# Side-chain replacements in a minibinder against a β-hydroxyacyl-ACP dehydratase

The starting design is a 92-residue minibinder set against a β-hydroxyacyl-ACP dehydratase from Planctomycetota. All structures and binding outcomes here are computed, and none has been tested experimentally.

Target: MASTILFDLSAIDLSQTICDSRCLDEFLPQTGPMRQCDRISWISEDRRNCVGIKVVRPDEFWCEHHIKGRPLFPGVLMIESCAQCASWLFRARFPALGFLGFLRCENASFRGQVVPGDTFVILVNEIEATPRRFISNVQGIVNGKLVFEAKITGMAI

Starting design: SNSELFIKKLEEAAKEKGVPLLFMGDHMWFLITEEAEKEVEKLADELDAATDEKEKSEIIDKIADVIITNQDYSDVFPGGLFPFFAFYLYNQ

Modelled complex:
């Protein structure tokens, strides 16, 4: 079934940055090659939606080794990119109470390939959140087209 | 800390049961059933309320056990973990 884009991007300036790479280091434990979100470009007024940006580079660690001769952005890293952005959004609203675990990934759908040179635009819609846990719908968009979506659950343990 | 003890107990339980832990940097992917998620949430709330160190340790053991015995990767790896093991080895 065709899915709809989580929220309207037409009024969002994706060139804006509200949390750059250095800012993300303060929120996310992942650094260096394992950080799969380069910046946050936008957050909604109610702080329930955000847009993250990942520029897929030709020199990333997986490019030569994932599938020989076919450098595709791995699906598991699409999931991780979205999870990092969802984690940022959660932490922007709730102080970390402990370890934040990735407990569920539901209805993962991979609808397109992502290659070096692409910009992977990450949409997060946090549909439930407490200081204990969040549930977020996430989407990856490349060139205006939906290439990945899922529902993820994180929990502070 | 409780988080450090939790990770240690989780690693010990996984080793004992021969169950792989999935790491993506510092993101540990636990991917568990919906029923297990609800149990972990309940136990995590009990852990926050506990003041006795013996009680905290026992609750942490329960959380680790629920996670290790209720893994569910079916939405992400419908063929099981075998394709992931090949990917994992590929990425060292």
């Amino acid at each position: 079934m065709a899915s709809t884009i989580l929220f309207d991007l037409s009024a969002i300036d994706l060139s804006q940055t509200i949390c750059d790479s250095r800012c993300l280091d303060e929120f996310l434990p992942q650094t260096g090659p394992m950080r799969q979100c380069d910046r946050i470009s936008w957050i909604s007024e109610d702080r329930r939606n955000c847009v993250g940006i990942k520029v897929v580079r030709p020199d990333e660690f997986w490019c030569e080794h994932h599938i020989k001769g076919r450098p595709l952005f791995p699906g598991v890293l699409m999931i991780e990119s979205c999870a990092q952005c969802a984690s940022w959004l959660f932490r922007a609203r709730f102080p970390a109470l402990g370890f934040l675990g990735f407990l569920r990934c539901e209805n993962a759908s991979f609808r397109g390939q992502v290659v070096p040179g692409d910009t992977f635009v990450i949409l997060v819609n946090e549909i439930e959140a407490t200081p204990r846990r969040f549930i977020s719908n996430v989407q990856g968009i490349v060139n205006g087209k939906l290439v990945f979506e899922a529902k993820i659950t994180g929990m502070a343990i | 800390s409780n988080s450090e003890l939790f990770i240690k107990k989780l690693e010990e339980a996984a080793k004992e049961k021969g169950v792989p832990l999935l790491f993506m940097g510092d993101h540990m992917w636990f991917l568990i059933t919906e029923e297990a998620e609800k149990e972990v949430e309940k136990l995590a709330d009990e852990l926050d309320a506990a003041t006795d160190e013996k009680e905290k340790s026992e609750i942490i053991d329960k959380i680790a056990d629920v996670i290790i015995t209720n893994q569910d990767y079916s939405d992400v790896f419908p063929g099981g973990l075998f394709p992931f093991f090949a990917f994992y080895l590929y990425n060292q």

The binder's first helix rests against target Phe99. The following loop lays Trp29 among target Val76, Ile79, Glu80 and Phe102, then forms backbone hydrogen bonds with the target's Phe102–Arg104 strand. Acidic residues on the second helix pair with target Arg104, Arg132 and Arg133, and a later loop meets the target around Val76 and Glu106.

Each trial modifies the reference, the best design so far, and is compared with it. Replacements always refer to binder residues.

## 1. E34Y

With E34Y, predicted binding is unchanged. Binder Glu34, in the second helix, only grazes target Arg104, and tyrosine does the same. So marginal a contact probably gains little from either a charge or a ring. The starting design remains the reference.

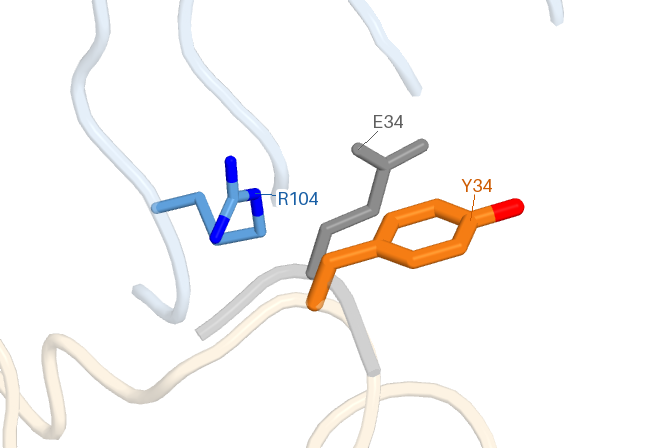
E34Y beside target Arg104, with the old side chain in gray, the new one in orange and target residues in blue. Each close-up shows one of several predicted models, with close polar atoms joined by dashes; a bond that most other predictions lack is treated as absent in the text.

## 2. I7V

I7V leaves predicted binding about where it was. Valine is one carbon smaller than isoleucine but still reaches target Phe99 from the first helix, so either branched side chain appears adequate. Elsewhere, binder Leu31 gains contact with target Leu103 and Cys105, while binder His27 stops packing against target Glu80. The replacement is not kept.

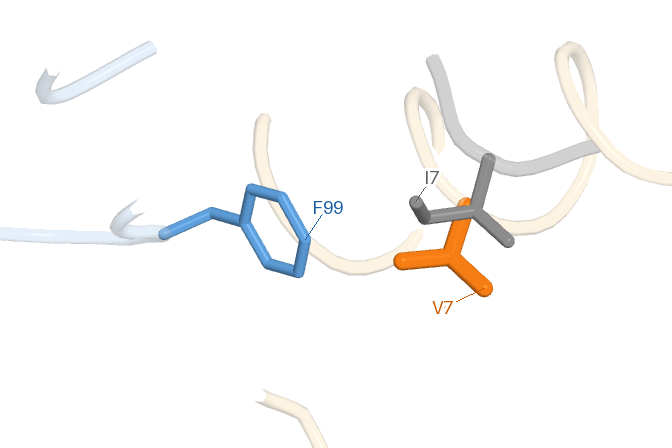
I7V with target Phe99.

## 3. D75E

Predicted binding is unchanged by D75E. Binder Asp75 lies in a loop against target Glu106. The longer glutamate keeps that contact and adds a hydrogen bond to the backbone of target Asn107. It still places an acid beside an acid, which may limit the benefit. Asp75 stays.

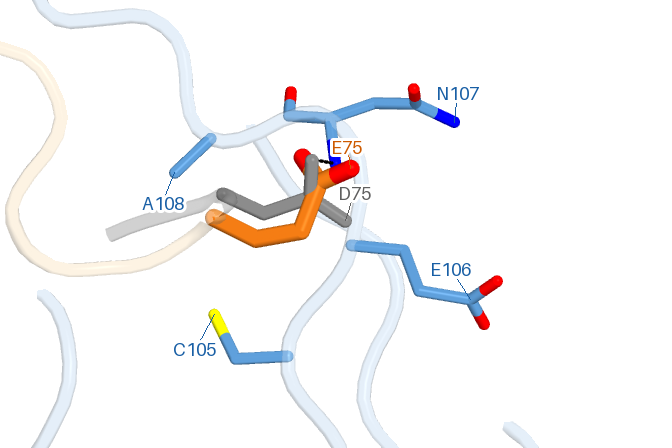
D75E with target Cys105, Glu106, Asn107 and Ala108.

## 4. F87N

F87N has no appreciable effect on the modelled interface. Neither phenylalanine nor asparagine at this fourth-helix position makes lasting contact with the target, which probably explains the tolerance. Binder Asp75 now sits near the like charge of target Glu106, without evident cost. The reference stands.

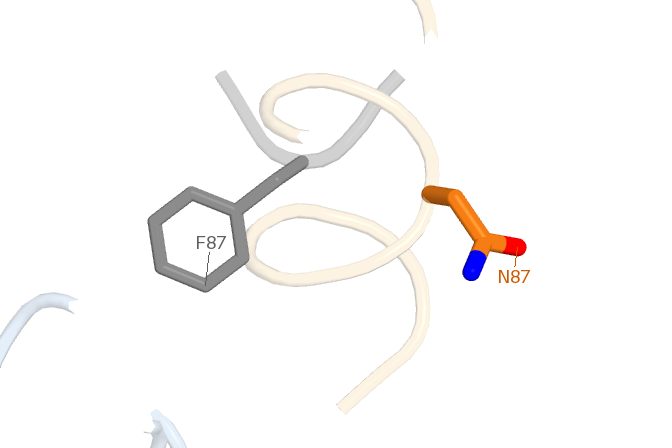
F87N, with the old binder overlaid on the new pose and no target residue near enough to draw.

## 5. L31H

With L31H, the modelled interface deteriorates. Binder Leu31 lies along the target strand, against Phe102 and Arg104. Histidine keeps the Arg104 contact and hydrogen-bonds to the backbone of target Cys105, but gives up Phe102. Binder Met24, Trp29 and Phe77 also all lose target Val76.

The new hydrogen bond, and a new salt bridge from binder Asp75 to target Arg104, apparently cannot offset the lost hydrophobic packing. Leu31 is retained.

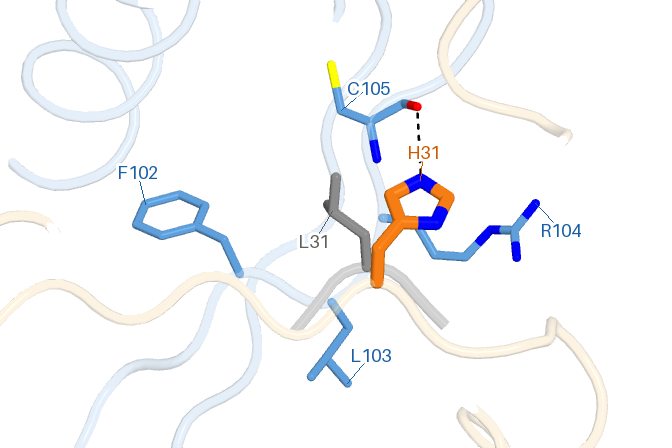
L31H with target Phe102, Leu103, Arg104 and Cys105.

## 6. F87I

F87I leaves predicted binding unchanged. Isoleucine, like phenylalanine and asparagine, does not engage the target, so the interface seems indifferent to polarity here. The changes around binder Leu31 and His27 seen in trial 2 recur, and the replacement is not adopted.

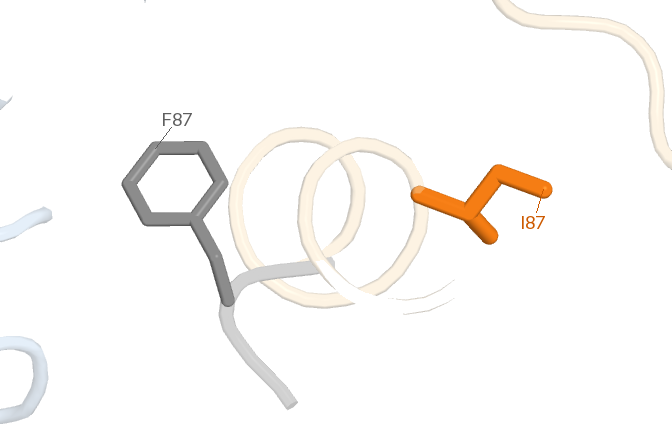
F87I, with the old binder superposed on the new pose and no target residue within drawing range.

## 7. W29F/D45L

Predicted binding is reduced by W29F/D45L. Binder Trp29 spans target Val76, Ile79, Glu80 and Phe102 and hydrogen-bonds to Glu80. Phenylalanine, smaller and lacking the indole NH, keeps only Phe102. In the second helix, Leu45 cannot reproduce the salt bridge from Asp45 to target Arg132.

The backbone bond between binder Phe30 and target Phe102 also disappears, as does the salt bridge between binder Glu37 and target Arg104. Either replacement could be responsible, and both are discarded.

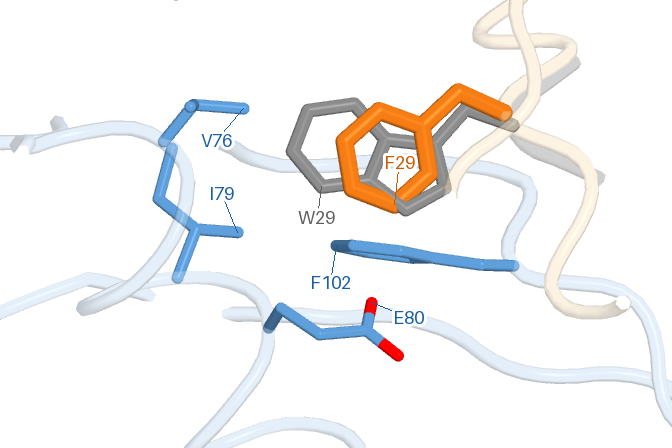
W29F with target Val76, Ile79, Glu80 and Phe102.

## 8. F6L

F6L improves predicted binding. Binder Phe6, in the first helix, rests against target Phe99 and Ile157, whereas leucine only brushes Ile157. Nearby, binder Ser3 trades its hydrogen bond to the Phe99 backbone for packing against that residue.

The smaller side chain may let the helix settle more comfortably, but the contacts do not clearly explain the gain. Binder Leu31 does extend to target Leu103 and Cys105, yet it did so without benefit in trials 2 and 6. This design becomes the reference.

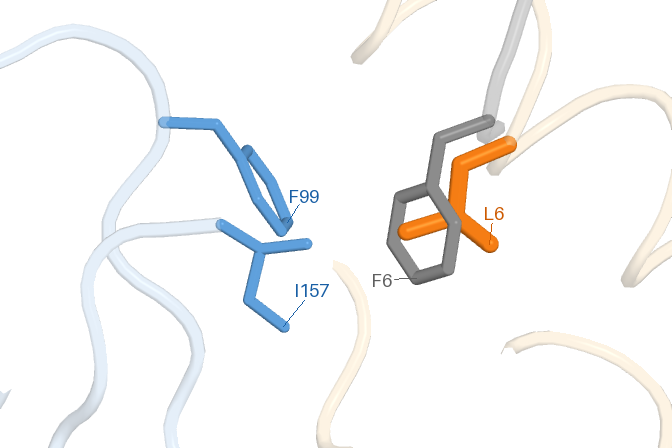
F6L with target Phe99 and Ile157.

## 9. F77Y

With F77Y, predicted binding stays level. Binder Phe77 touches target Val76 from a loop, and tyrosine, with its added hydroxyl, holds no persistent target contact. This suggests that the Phe77 contact contributes little by itself. The replacement is not carried forward.

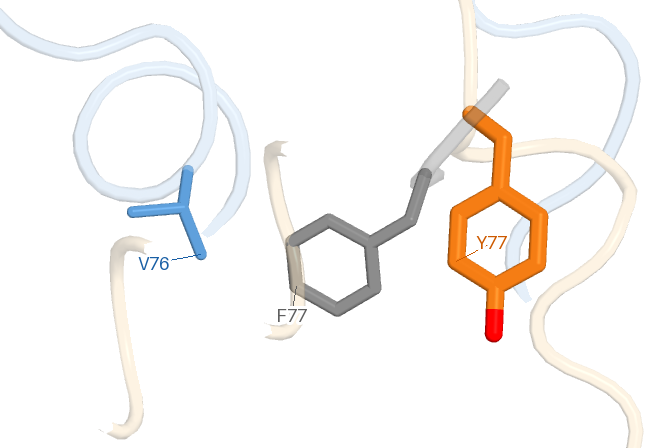
F77Y with target Val76.

## 10. M24L/Y88V

M24L/Y88V makes little difference to the modelled interface. In the reference, binder Met24 reaches from its loop to target Met34, Val76, Leu77 and Glu80, and the shorter leucine keeps all but Val76. Val88, in the fourth helix, gives up the glancing contact between Tyr88 and target His66. Together these losses seem tolerable, and the reference stands.

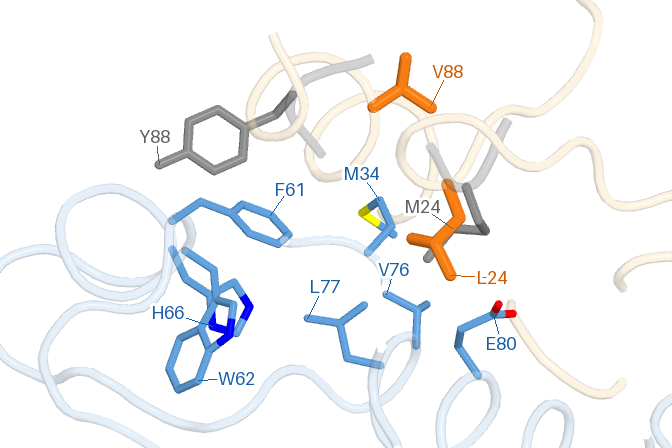
M24L/Y88V with target residues including Met34, His66, Val76, Leu77 and Glu80.

## 11. A44V

A44V reduces predicted binding. Binder Ala44, in the second helix, sits against target Arg132 and hydrogen-bonds to it through the backbone. Valine still touches Arg132 and adds target Ile157, but that bond is lost.

Along the same helix, Asp45 loses its salt bridge to target Arg132, Glu41 its packing against that arginine, and Val40 its contact with target Met155. The branched side chain probably crowds a closely fitted surface. Ala44 is retained.

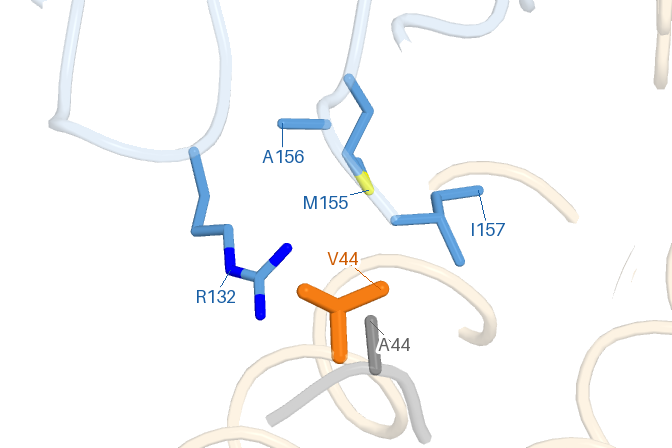
A44V with target Arg132, Met155, Ala156 and Ile157.

## 12. F30Q

Predicted binding is unchanged with F30Q. Binder Phe30 covers target Phe99, Gly101 and Leu103, and glutamine preserves only the backbone hydrogen bond to target Phe102. The binder repositions, bringing its Met28 against target Phe99 and into backbone pairing with Phe102, while its Glu37 loses the salt bridge to target Arg104. The Met28 contacts may compensate for the missing ring. The replacement is not kept.

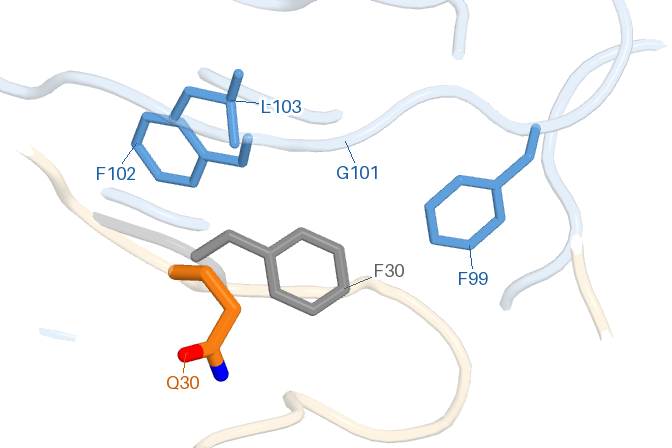
F30Q with target Phe99, Gly101, Phe102 and Leu103.

## 13. F30L

The modelled interface improves with F30L. Leucine drops the contact with target Gly101 but keeps the backbone bond to Phe102 and, unlike glutamine, the packing against Phe99 and Leu103. Binder Ser3 regains its hydrogen bond to the target Phe99 backbone, and binder His27 now rests against target Glu80 and Phe102.

The ring thus appears dispensable, and a smaller hydrophobic side chain may fit this patch more easily. The design with F6L and F30L becomes the reference.

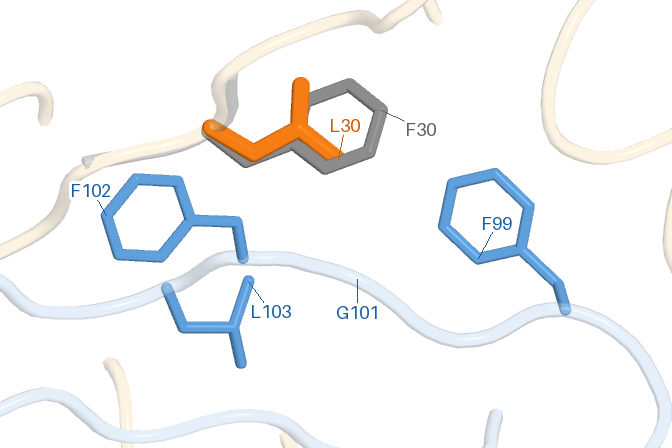
F30L with target Phe99, Gly101, Phe102 and Leu103.

## 14. H27D

H27D leaves predicted binding essentially the same. Binder His27 hydrogen-bonds to target Gln30 and Glu80 and lies against both, as well as Phe102. Aspartate keeps only the bond to Gln30, as might be expected of an acid near Glu80. The other histidine contacts seem to matter little, but His27 stays.

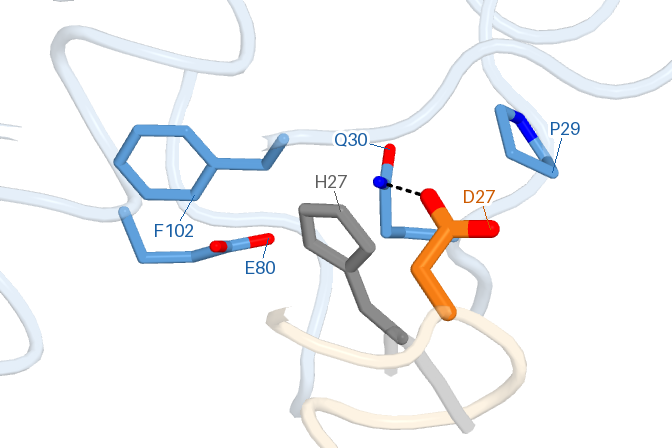
H27D with target Pro29, Gln30, Glu80 and Phe102.

## 15. L89M

After L89M, predicted binding is unchanged. In the reference, binder Leu89 touches target Val76 from the fourth helix. Methionine does likewise, so either hydrophobic side chain seems to serve. Binder His27 loses target Phe102 and binder Asp75 loses a bond to the target Asn107 backbone, with no apparent penalty. The reference stands.

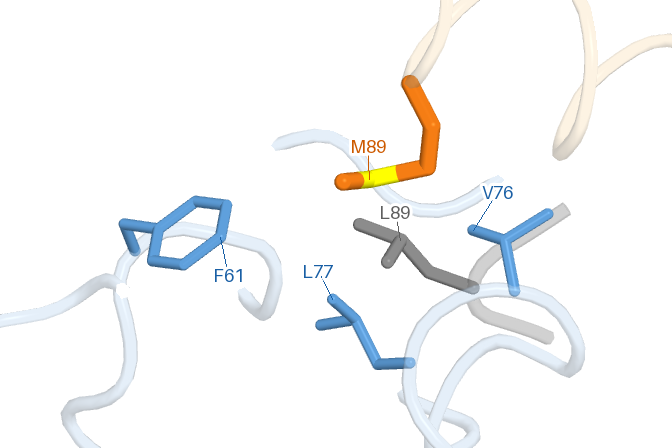
L89M, with the old binder overlaid on the new pose, near target Phe61, Val76 and Leu77.

## 16. M28P/F84E

M28P/F84E improves predicted binding. Neither loop position makes sustained target contact before or after. Neighbouring binder His27 leaves target Glu80 and Phe102 and meets target Pro29.

These contacts do not account for the gain. Proline may stiffen the loop just before binder Trp29, or glutamate may suit its surroundings better than phenylalanine, but the two effects cannot be separated. Both replacements are kept.

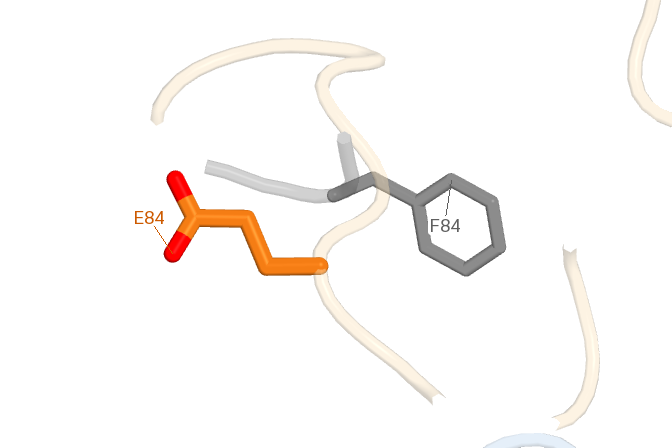
F84E, with the old binder superposed on the new pose and no target residue close enough to show.

## The resulting design

The best design carries F6L/M28P/F30L/F84E. Its predicted binding is greatly improved over the start, and its interface is modelled with confidence.

Final design: SNSELLIKKLEEAAKEKGVPLLFMGDHPWLLITEEAEKEVEKLADELDAATDEKEKSEIIDKIADVIITNQDYSDVFPGGLFPEFAFYLYNQ

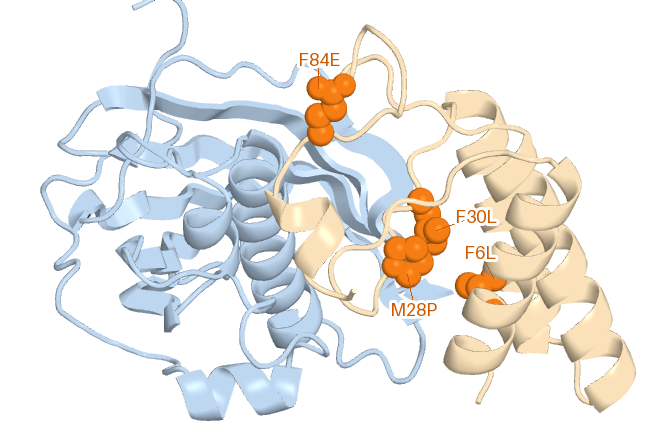
The whole final complex, with the target in pale blue, the binder in pale orange and side chains that differ from the start as orange spheres.

## What this target wants from a binder

The predictions favor a hydrophobic loop running along the target's Phe102–Cys105 strand, held by backbone hydrogen bonds from binder positions 30 and 32. Leucine suits binder positions 30 and 31, and also position 6, which touches target Phe99 in the final model. Binder Trp29 offers both a broad ring for target Val76, Ile79 and Phe102 and a hydrogen-bond donor for Glu80, although it was never replaced alone.

On the second helix, the favored models keep Glu37, Glu41, Asp45 and Asp48 facing target Arg104, Arg132 and Arg133, with Val40 against target Met155 and Ile157 and a small alanine at position 44. Pro28 and Glu84 are favored as a pair, while binder positions 7, 27, 34, 75, 77, 87 and 89 tolerate the alternatives tried.

The predictions argue against histidine at binder position 31, added bulk at position 44, and removing Trp29 and Asp45 together. An extra hydrogen bond or a larger side chain is no guarantee of better predicted binding.